# Nanobody variants against a DUF6998 domain-containing protein

The target is a DUF6998 domain-containing protein from the Bacillus cereus group.

Target sequence: MLSEEDYDNMTVAEGLEHYSRLMKMFRKKGVIRTNMLVGDMGEYIAVEHYNATSSLPNLRLVEIGAKDIDAISDTNERYSIKASSGSATGIFKGLNPPNSNLPEGKKFEYAIVVLFNDDMKLRAIYEFDWQSFLEVKLWSNTHTAWYINISEKSKRKSKIIYER

Starting nanobody, numbered sequentially along the chain: QVQLQESGGGLVQAGGSLRLSCAASGYSIDDFAMGWYRQAPGKEREFVAAIIFWDVTSYADSVKGRFTISRDNAKNTVYLQMNSLKPEDTAVYYCAAVKYGEYGYDYWGQGTQVTVSS

Backbone model:
């Protein structure tokens, strides 16, 4: 049994490895059915990757609950960050439905898609500018909202930030 | 306080290989993004490579496929394996670090000279 001191002394990397193993066990036993941490991990690793890479802008996360965006660059570009343990993201809120006559106002300059494997290890990071996002977005009738599915076709409209 | 010491530089012929090392002391590199930068005479310092947790890496376009960044947490050391070296890779190479949650590399080594002869 780990002590409180053992937890206090863990690095972030050690903690994430333990957490991943625990969540895999809970999913296998049916205690949980979704990857509840995937979104937070996607935001965390995207921001740290961008900030470590000189050719990419520095990002900071916005306050939880901010509409339509998750991060802002040091040049005030707005980023939406979505993660998945498969190929399809969660939904993008606040966009006009299909066949709307209303003009679509730009909600963010970039969307970042972060993909994990089943072991919660990073597989890929893709960046779509607003125009590319509009070209690749798909409608979910079930959720009445837009999402991105990463495929060979949609990937060609992205900037590849990281692939395993 | 974090201190970084590079080693492994030297003179090598074009097409050759070198491995640079960066030994860290004061803190575990597990808590830091670690990077390599280089500066040729008369030029600005430029990004070469970075590594973060889970060994996620990034590279400048000019070195992709030739250079590999890695780390050994047990030795608290970061490496840069440089293959297929070109005269254009001649520079002083610096190890750098920034704590996760921050940006703008705050800690720098003294540098190690790499000279690639044609």
């Amino acid at each position: 049994m780990l002590s409180e001191e053992d937890y206090d002394n863990m690095t972030v990397a050690e903690g994430l490895e333990h957490y991943s193993r625990l969540m895999k066990m809970f999913r296998k036993k049916g205690v949980i059915r979704t990857n509840m941490l995937v979104g937070d991990m996607g935001e965390y690793i995207a921001v740290e990757h961008y900030n470590a890479t000189s050719s990419l802008p520095n990002l900071r996360l916005v306050e939880i609950g901010a509409k339509d965006i998750d991060a802002i660059s040091d040049t005030n570009e707005r980023y939406s960050i979505k993660a998945s343990s498969g190929s399809a993201t969660g939904i993008f809120k606040g966009l006009n439905p299909p066949n709307s006559n209303l003009p679509e106002g730009k909600k963010f300059e970039y969307a970042i898609v972060v993909l994990f494997n089943d072991d919660m290890k990073l597989r890929a990071i893709y960046e779509f500018d607003w125009q590319s996002f509009l070209e690749v977005k798909l409608w979910s009738n079930t959720h009445t909202a837009w999402y991105i599915n990463i495929s060979e076709k949609s990937k060609r409209k992205s900037k590849i930030i990281y692939e395993r | 306080q974090v201190q970084l010491q590079e080693s492994g530089g030297g003179l090598v012929q074009a097409g050759g290989s070198l491995r640079l090392s960066c030994a860290a002391s004061g803190y575990s590199i597990d808590d830091f993004a670690m990077g390599w930068y280089r500066q040729a005479p008369g030029k600005e310092r430029e990004f070469v490579a970075a590594i973060i947790f889970w060994d996620v890496t990034s590279y400048a376009d000019s070195v992709k496929g030739r250079f590999t960044i890695s780390r050994d947490n047990a030795k608290n050391t970061v490496y840069l394996q440089m293959n297929s070296l070109k005269p254009e890779d001649t520079a002083v190479y610096y190890c750098a670090a920034v704590k996760y949650g921050e940006y703008g590399y705050d800690y720098w080594g003294q540098g190690t000279q790499v000279t690639v002869s044609s």

All structures and binding effects here are computed rather than measured, and they may be mistaken.

## F to P at position 53

The binder's F53, in CDR2, lies against the target's Y44, I45 and E48. What happens with proline there?

The variant is a far poorer predicted binder than the starting design and is dropped. It has no reliable modelled pose. Proline removes the broad aromatic face and constrains the backbone, and either could disrupt the fit.

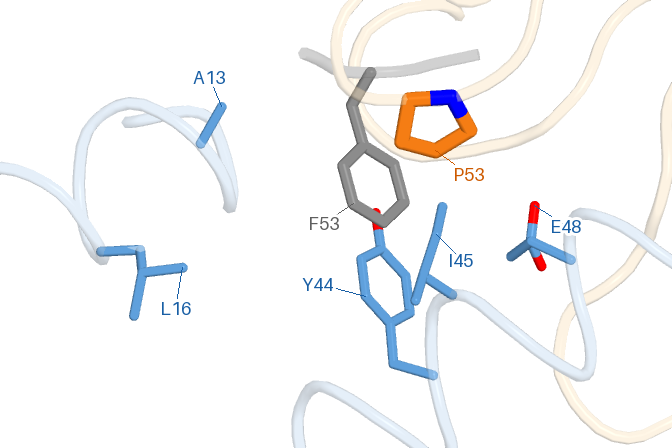
F to P at position 53 near target Y44, I45 and E48, with the old side chain gray, the new one orange and target residues blue. Each close-up shows one of several predicted models, with close polar atoms joined by dashes; the discussion ignores those that don't recur across predictions.

## F to T at position 53, S to T at position 58

The binder's S58 hydrogen-bonds to the target's T53. Can threonine replace both this serine and F53?

The pair is expected to reduce affinity sharply and is discarded. The variant cannot be placed with confidence. Threonine keeps serine's hydroxyl but covers much less surface than phenylalanine, making position 53 the likelier, though unproven, cause.

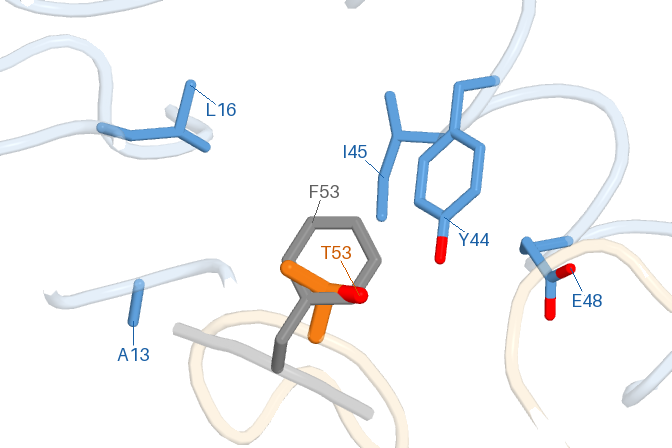
F to T at position 53, with target Y44, I45 and E48.

## Y to R at position 100

In CDR3, the binder's Y100 rests on the target's E48. How does a positive charge fare beside this acid?

Arginine gives a much poorer predicted binder, so tyrosine stays. No dependable pose emerges despite the complementary charge, suggesting that the ring's packing matters more here.

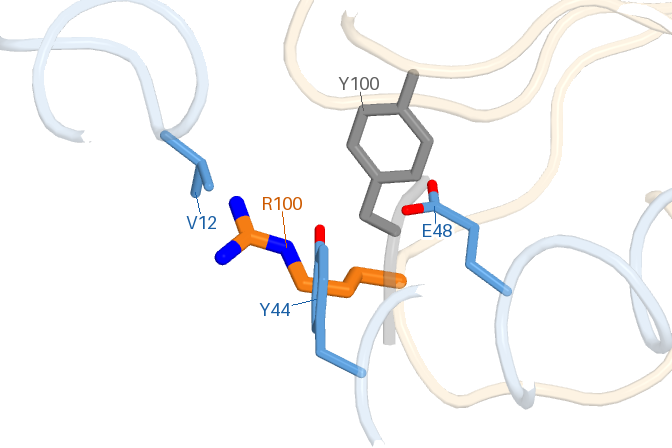
Y to R at position 100, with target V12, Y44 and E48.

## D to Y at position 31, W to T at position 54, Y to K at position 105

The binder's D31 grazes target T11, while W54 covers target L16, M41, I45 and M120. Binder Y105 packs against target A52 and hydrogen-bonds to its backbone. What does changing all three do?

Predicted affinity falls steeply, and the variant is set aside. Its placement is uncertain. Losing two large aromatic contacts is a plausible cause, but the mutations cannot be judged separately.

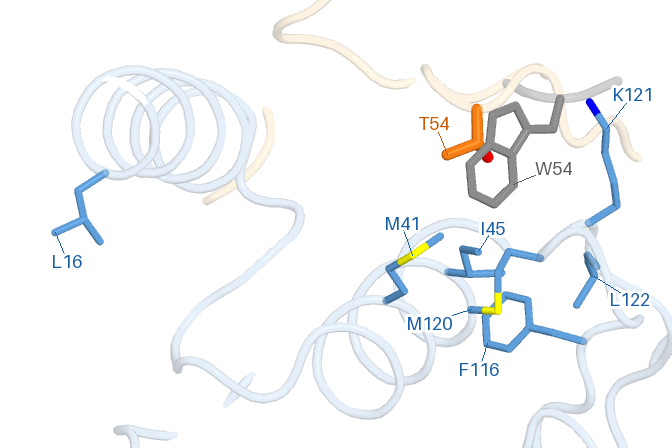
W to T at position 54, with target L16, M41, I45 and M120.

## I to L at position 52, T to N at position 57, Y to V at position 105

The binder's I52 sits against target E48 and H49, and T57 brushes target H49 and Y162. What if both change along with Y105, the partner of target A52?

This variant is a far poorer predicted binder and is not kept. No trustworthy pose is found. Valine cannot reproduce tyrosine's reach, and leucine branches differently from isoleucine, so either may contribute.

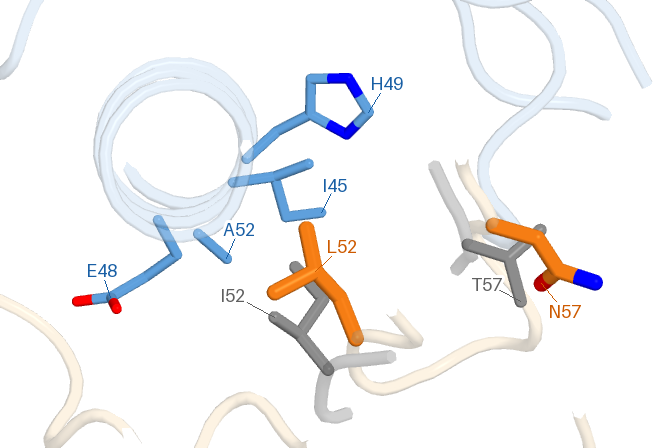
I to L at position 52 and T to N at position 57, with target E48, H49 and A52.

## D to R at position 30, A to V at position 50, F to L at position 53

The binder's D30 touches target T11 near the like-charged E14, and A50 meets target A52. How does reversing that charge and enlarging the alanine work alongside leucine in place of F53?

Together they are expected to reduce affinity greatly, leaving the starting design in place. The modelled complex is unreliable. Any relief of charge repulsion may be outweighed by crowding at position 50 or the missing ring at 53.

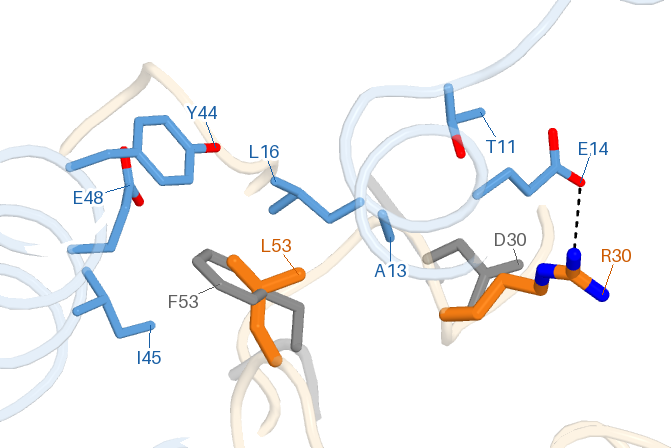
F to L at position 53 and D to R at position 30, with target T11, E14, Y44 and I45.

## V to K at position 98

The binder's V98, in CDR3, has no consistent contact with the target. What does lysine do there?

It is expected to enhance affinity, and this variant becomes the best design so far. K98 forms a salt bridge with target E48 and packs against target N51, which binder Y103 stops touching. The long, positive side chain probably helps by reaching an acid that valine cannot.

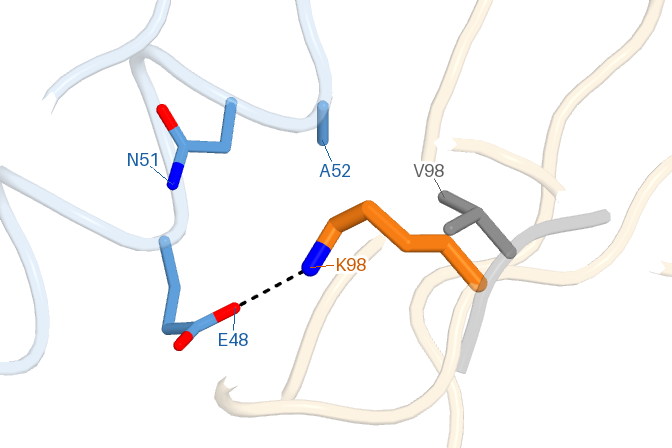
V to K at position 98, with target E48, N51 and A52.

## Y to Q at position 100

With K98 in place, binder Y100 still leans on target E48. Can glutamine stand in for it?

The result is a poorer predicted binder than the best design so far, so Y100 remains. Q100 hydrogen-bonds to target Y44 but loses the packing on E48. As with arginine, a flexible polar chain seems an inadequate substitute for the ring.

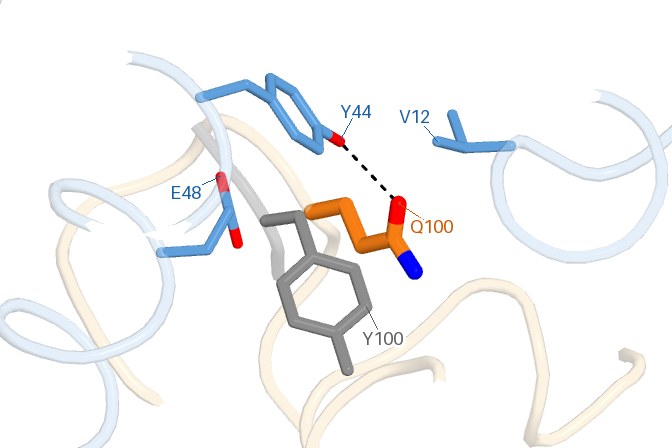
Y to Q at position 100, with target V12, Y44 and E48.

## D to F at position 31

In the best design so far, binder D31 makes no lasting target contact. Does a hydrophobic ring change anything?

Expected affinity stays about the same, and the mutation is not adopted. F31 only skims target N9 and T11, probably burying too little surface to matter. Elsewhere, binder Y37 gains a hydrogen bond to target S54.

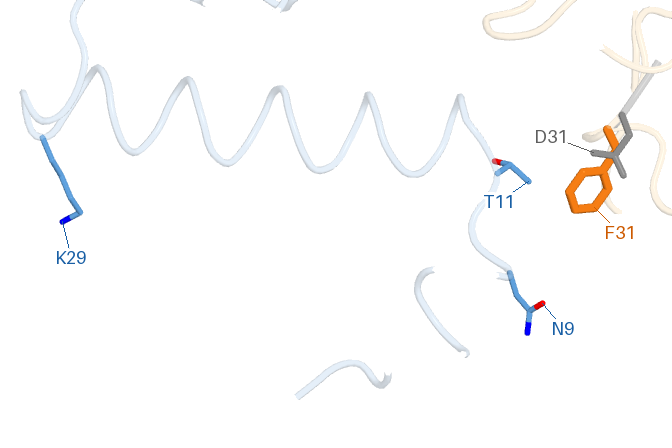
D to F at position 31, with target N9, T11 and K29.

## F to Y at position 53

Binder F53 still packs against target Y44, I45 and E48. What is the effect of adding a hydroxyl to its ring?

Tyrosine is expected to reduce affinity substantially and is rejected. It keeps target Y44 and I45, gains A13 and L16, and loses E48, while binder Y37 again bonds to target S54. These contacts do not readily explain so large a drop, though the hydroxyl may be poorly accommodated in this largely nonpolar patch.

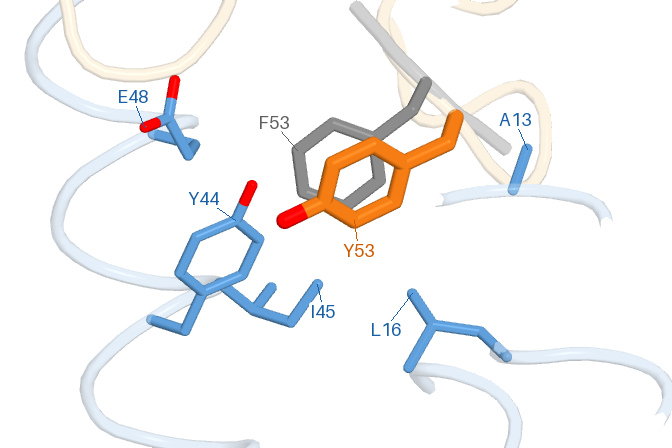
F to Y at position 53, with target A13, L16, Y44, I45 and E48.

## G to R at position 101

The binder's G101 hydrogen-bonds to target E48 through its backbone. What comes of giving it a long, charged side chain?

The variant is a poorer predicted binder and is left behind. R101 preserves the backbone bond, packs on target Y44 and hydrogen-bonds to the backbone of target G30. The added contacts do not account for the decline; immobilizing so flexible a side chain may cost more than they return.

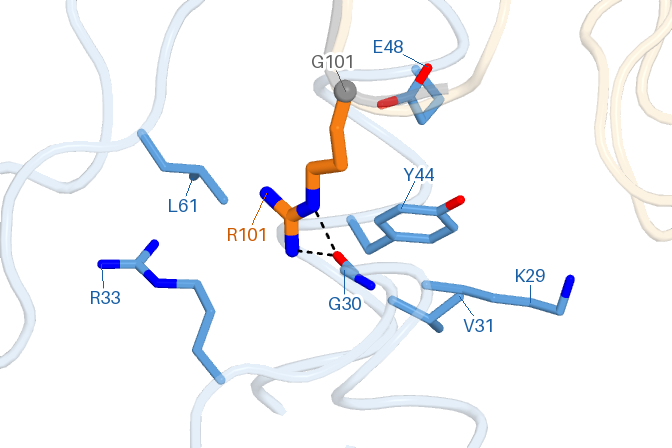
G to R at position 101, with target G30, Y44 and E48.

## W to L at position 54, Y to T at position 105

Binder W54 now lies on target I45 and F116, while Y105 still holds target A52. How do smaller residues fare at both sites?

Predicted affinity drops, so both aromatics stay. L54 only grazes target I45 and M120, and T105 makes no steady contact. Binder K98 also loses its salt bridge to E48 and its packing on N51. One or both rings may therefore help seat the wider interface.

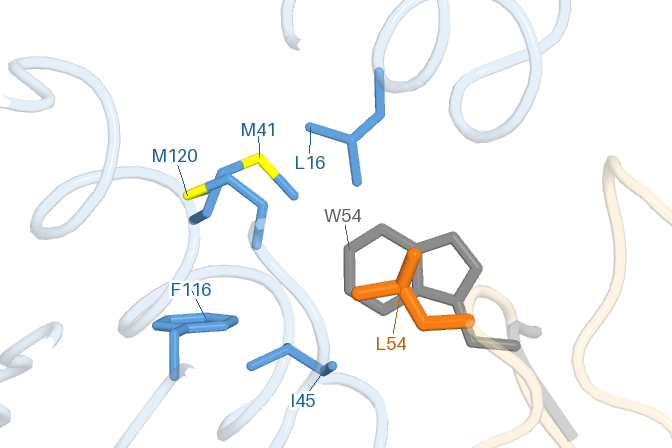
W to L at position 54, with target I45, F116 and M120.

## I to V at position 52, F to P at position 53, Y to M at position 105

Binder I52 and F53 together cover target Y44, I45, E48 and H49, and Y105 meets target A52. What follows from replacing all three?

A much poorer predicted binder results, and it is discarded. Its pose is unresolved. Proline at 53 has already had this effect alone, so the variant says little about valine or methionine.

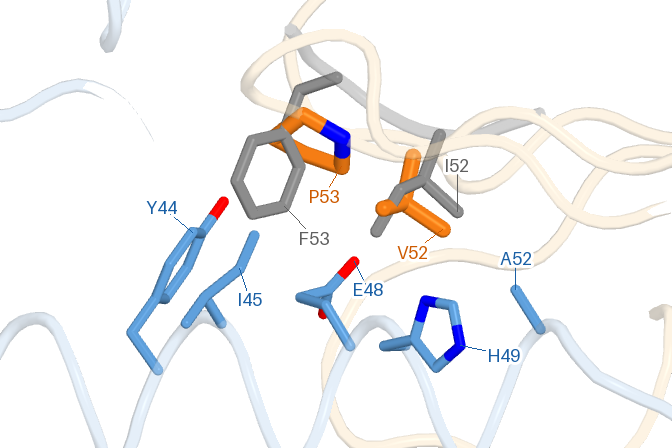
I to V at position 52 and F to P at position 53, with target Y44, I45, E48 and H49.

## V to I at position 56, G to N at position 101

Binder V56 packs against target H49, L122 and Y162, and G101 supplies its backbone bond to target E48. What do slightly larger residues do here?

The pair is expected to enhance affinity and gives a new best design so far. I56 keeps the same partners, perhaps filling the space more fully. N101 retains the backbone bond and adds a hydrogen bond to target Y44, which a short amide may manage more cheaply than arginine makes its contacts. Binder F53 also reaches target V12 and A13, and binder Y37 bonds to target S54. Neither mutation can be credited alone.

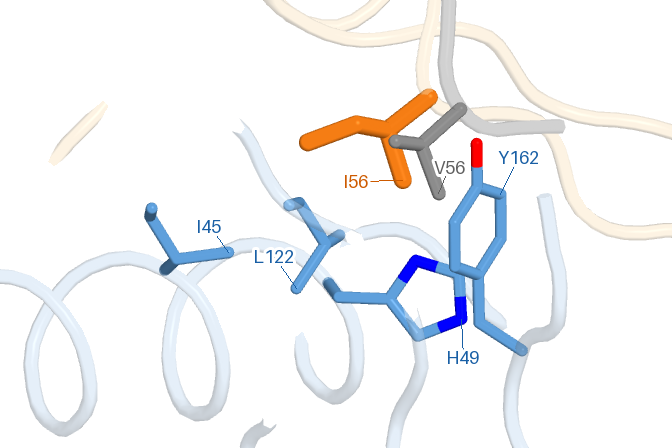
V to I at position 56, with target H49, L122 and Y162.

## T to A at position 57, Y to S at position 103, D to G at position 106

Binder T57 lightly touches target H49 and Y162, Y103 now rests on target N58 and R60, and D106 has no stable contact. What happens when all three shrink?

The variant is a better predicted binder, and all three mutations are carried forward. S103 makes a backbone hydrogen bond to target N58. A57 remains marginal, G106 makes no steady contact, and binder K98 loses a contact with target A52. CDR3 may settle more comfortably with smaller residues, but the individual contributions are unknown.

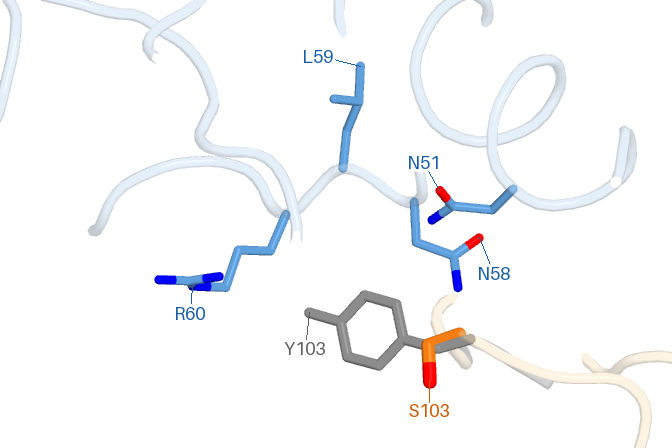
Y to S at position 103, with target N51, N58 and R60.

## A to P at position 50, K to Y at position 98, S to R at position 103

Binder A50 touches target A52, K98 engages target E48 and N51, and S103 bonds through its backbone to target N58. How does this triple replacement compare?

It is expected to reduce affinity severely and is not retained. No convincing pose is obtained. Tyrosine cannot form lysine's salt bridge, though proline's rigidity or arginine's bulk could also be responsible.

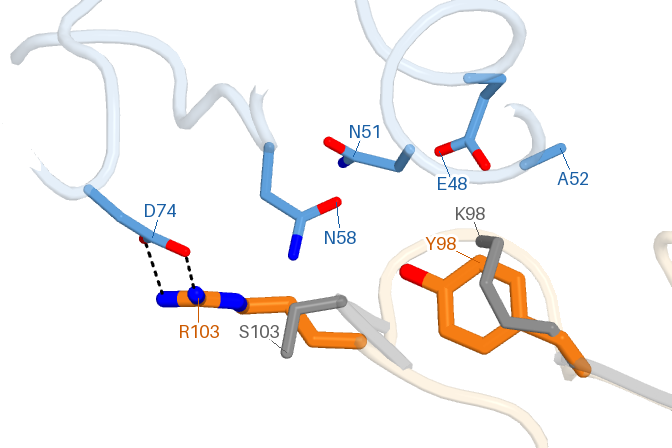
S to R at position 103 and K to Y at position 98, with target E48, N51 and N58.

## I to Y at position 52, Y to E at position 100

Binder I52 and Y100 both contact target E48, and I52 also meets target H49. What do a ring at the first site and an acid at the second do?

They make a far poorer predicted binder, and the best design so far stands. The variant's position on the target is uncertain. Tyrosine may crowd position 52, while glutamate removes the ring at 100 and could repel target E48.

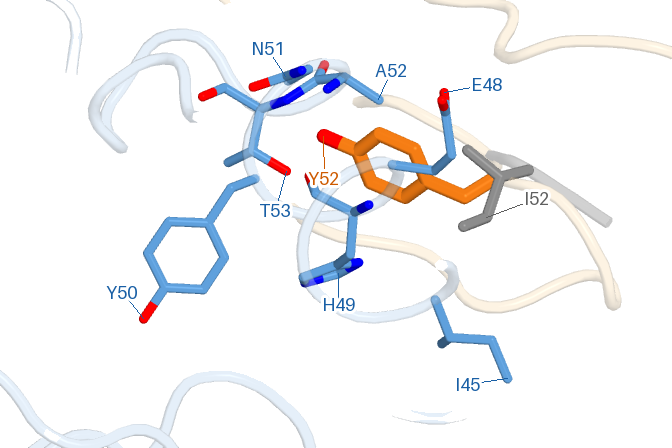
I to Y at position 52, overlaid on the earlier design's pose, with target E48, H49 and A52.

## What does this target want from a binder?

The best design overall carries I56, A57, K98, N101, S103 and G106. It is a far better predicted binder than the start, with a confidently modelled interface.

Final sequence: QVQLQESGGGLVQAGGSLRLSCAASGYSIDDFAMGWYRQAPGKEREFVAAIIFWDIASYADSVKGRFTISRDNAKNTVYLQMNSLKPEDTAVYYCAAKKYNESGYGYWGQGTQVTVSS

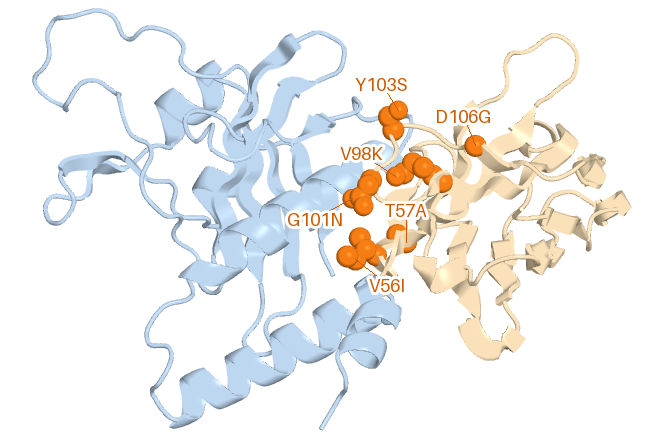
The whole final complex, with the target pale blue, the binder pale orange and side chains that differ from the start as orange spheres.

The predictions favor hydrophobic CDR2 residues against the target's helical surface around Y44, I45, E48 and H49. Binder F53 is the clearest preference, as even tyrosine fares badly. I52, W54 and I56 extend this packing toward target L16, M41, L122 and Y162, although their roles are tested only in combinations.

Around target E48, the predictions favor a division of labor: lysine at binder position 98 for the salt bridge, tyrosine at 100 for packing, and a backbone hydrogen bond from 101, where asparagine also reaches target Y44. Binder A50 and Y105 meet target A52, while Y37, F47 and S58 engage target T53 and S54. Small residues are accepted together at binder positions 57, 103 and 106.

The predictions argue against replacing F53 or Y100, shrinking W54 and Y105 together, or placing arginine at 101. A positive charge near the target's E48 appears to help only from a suitable position.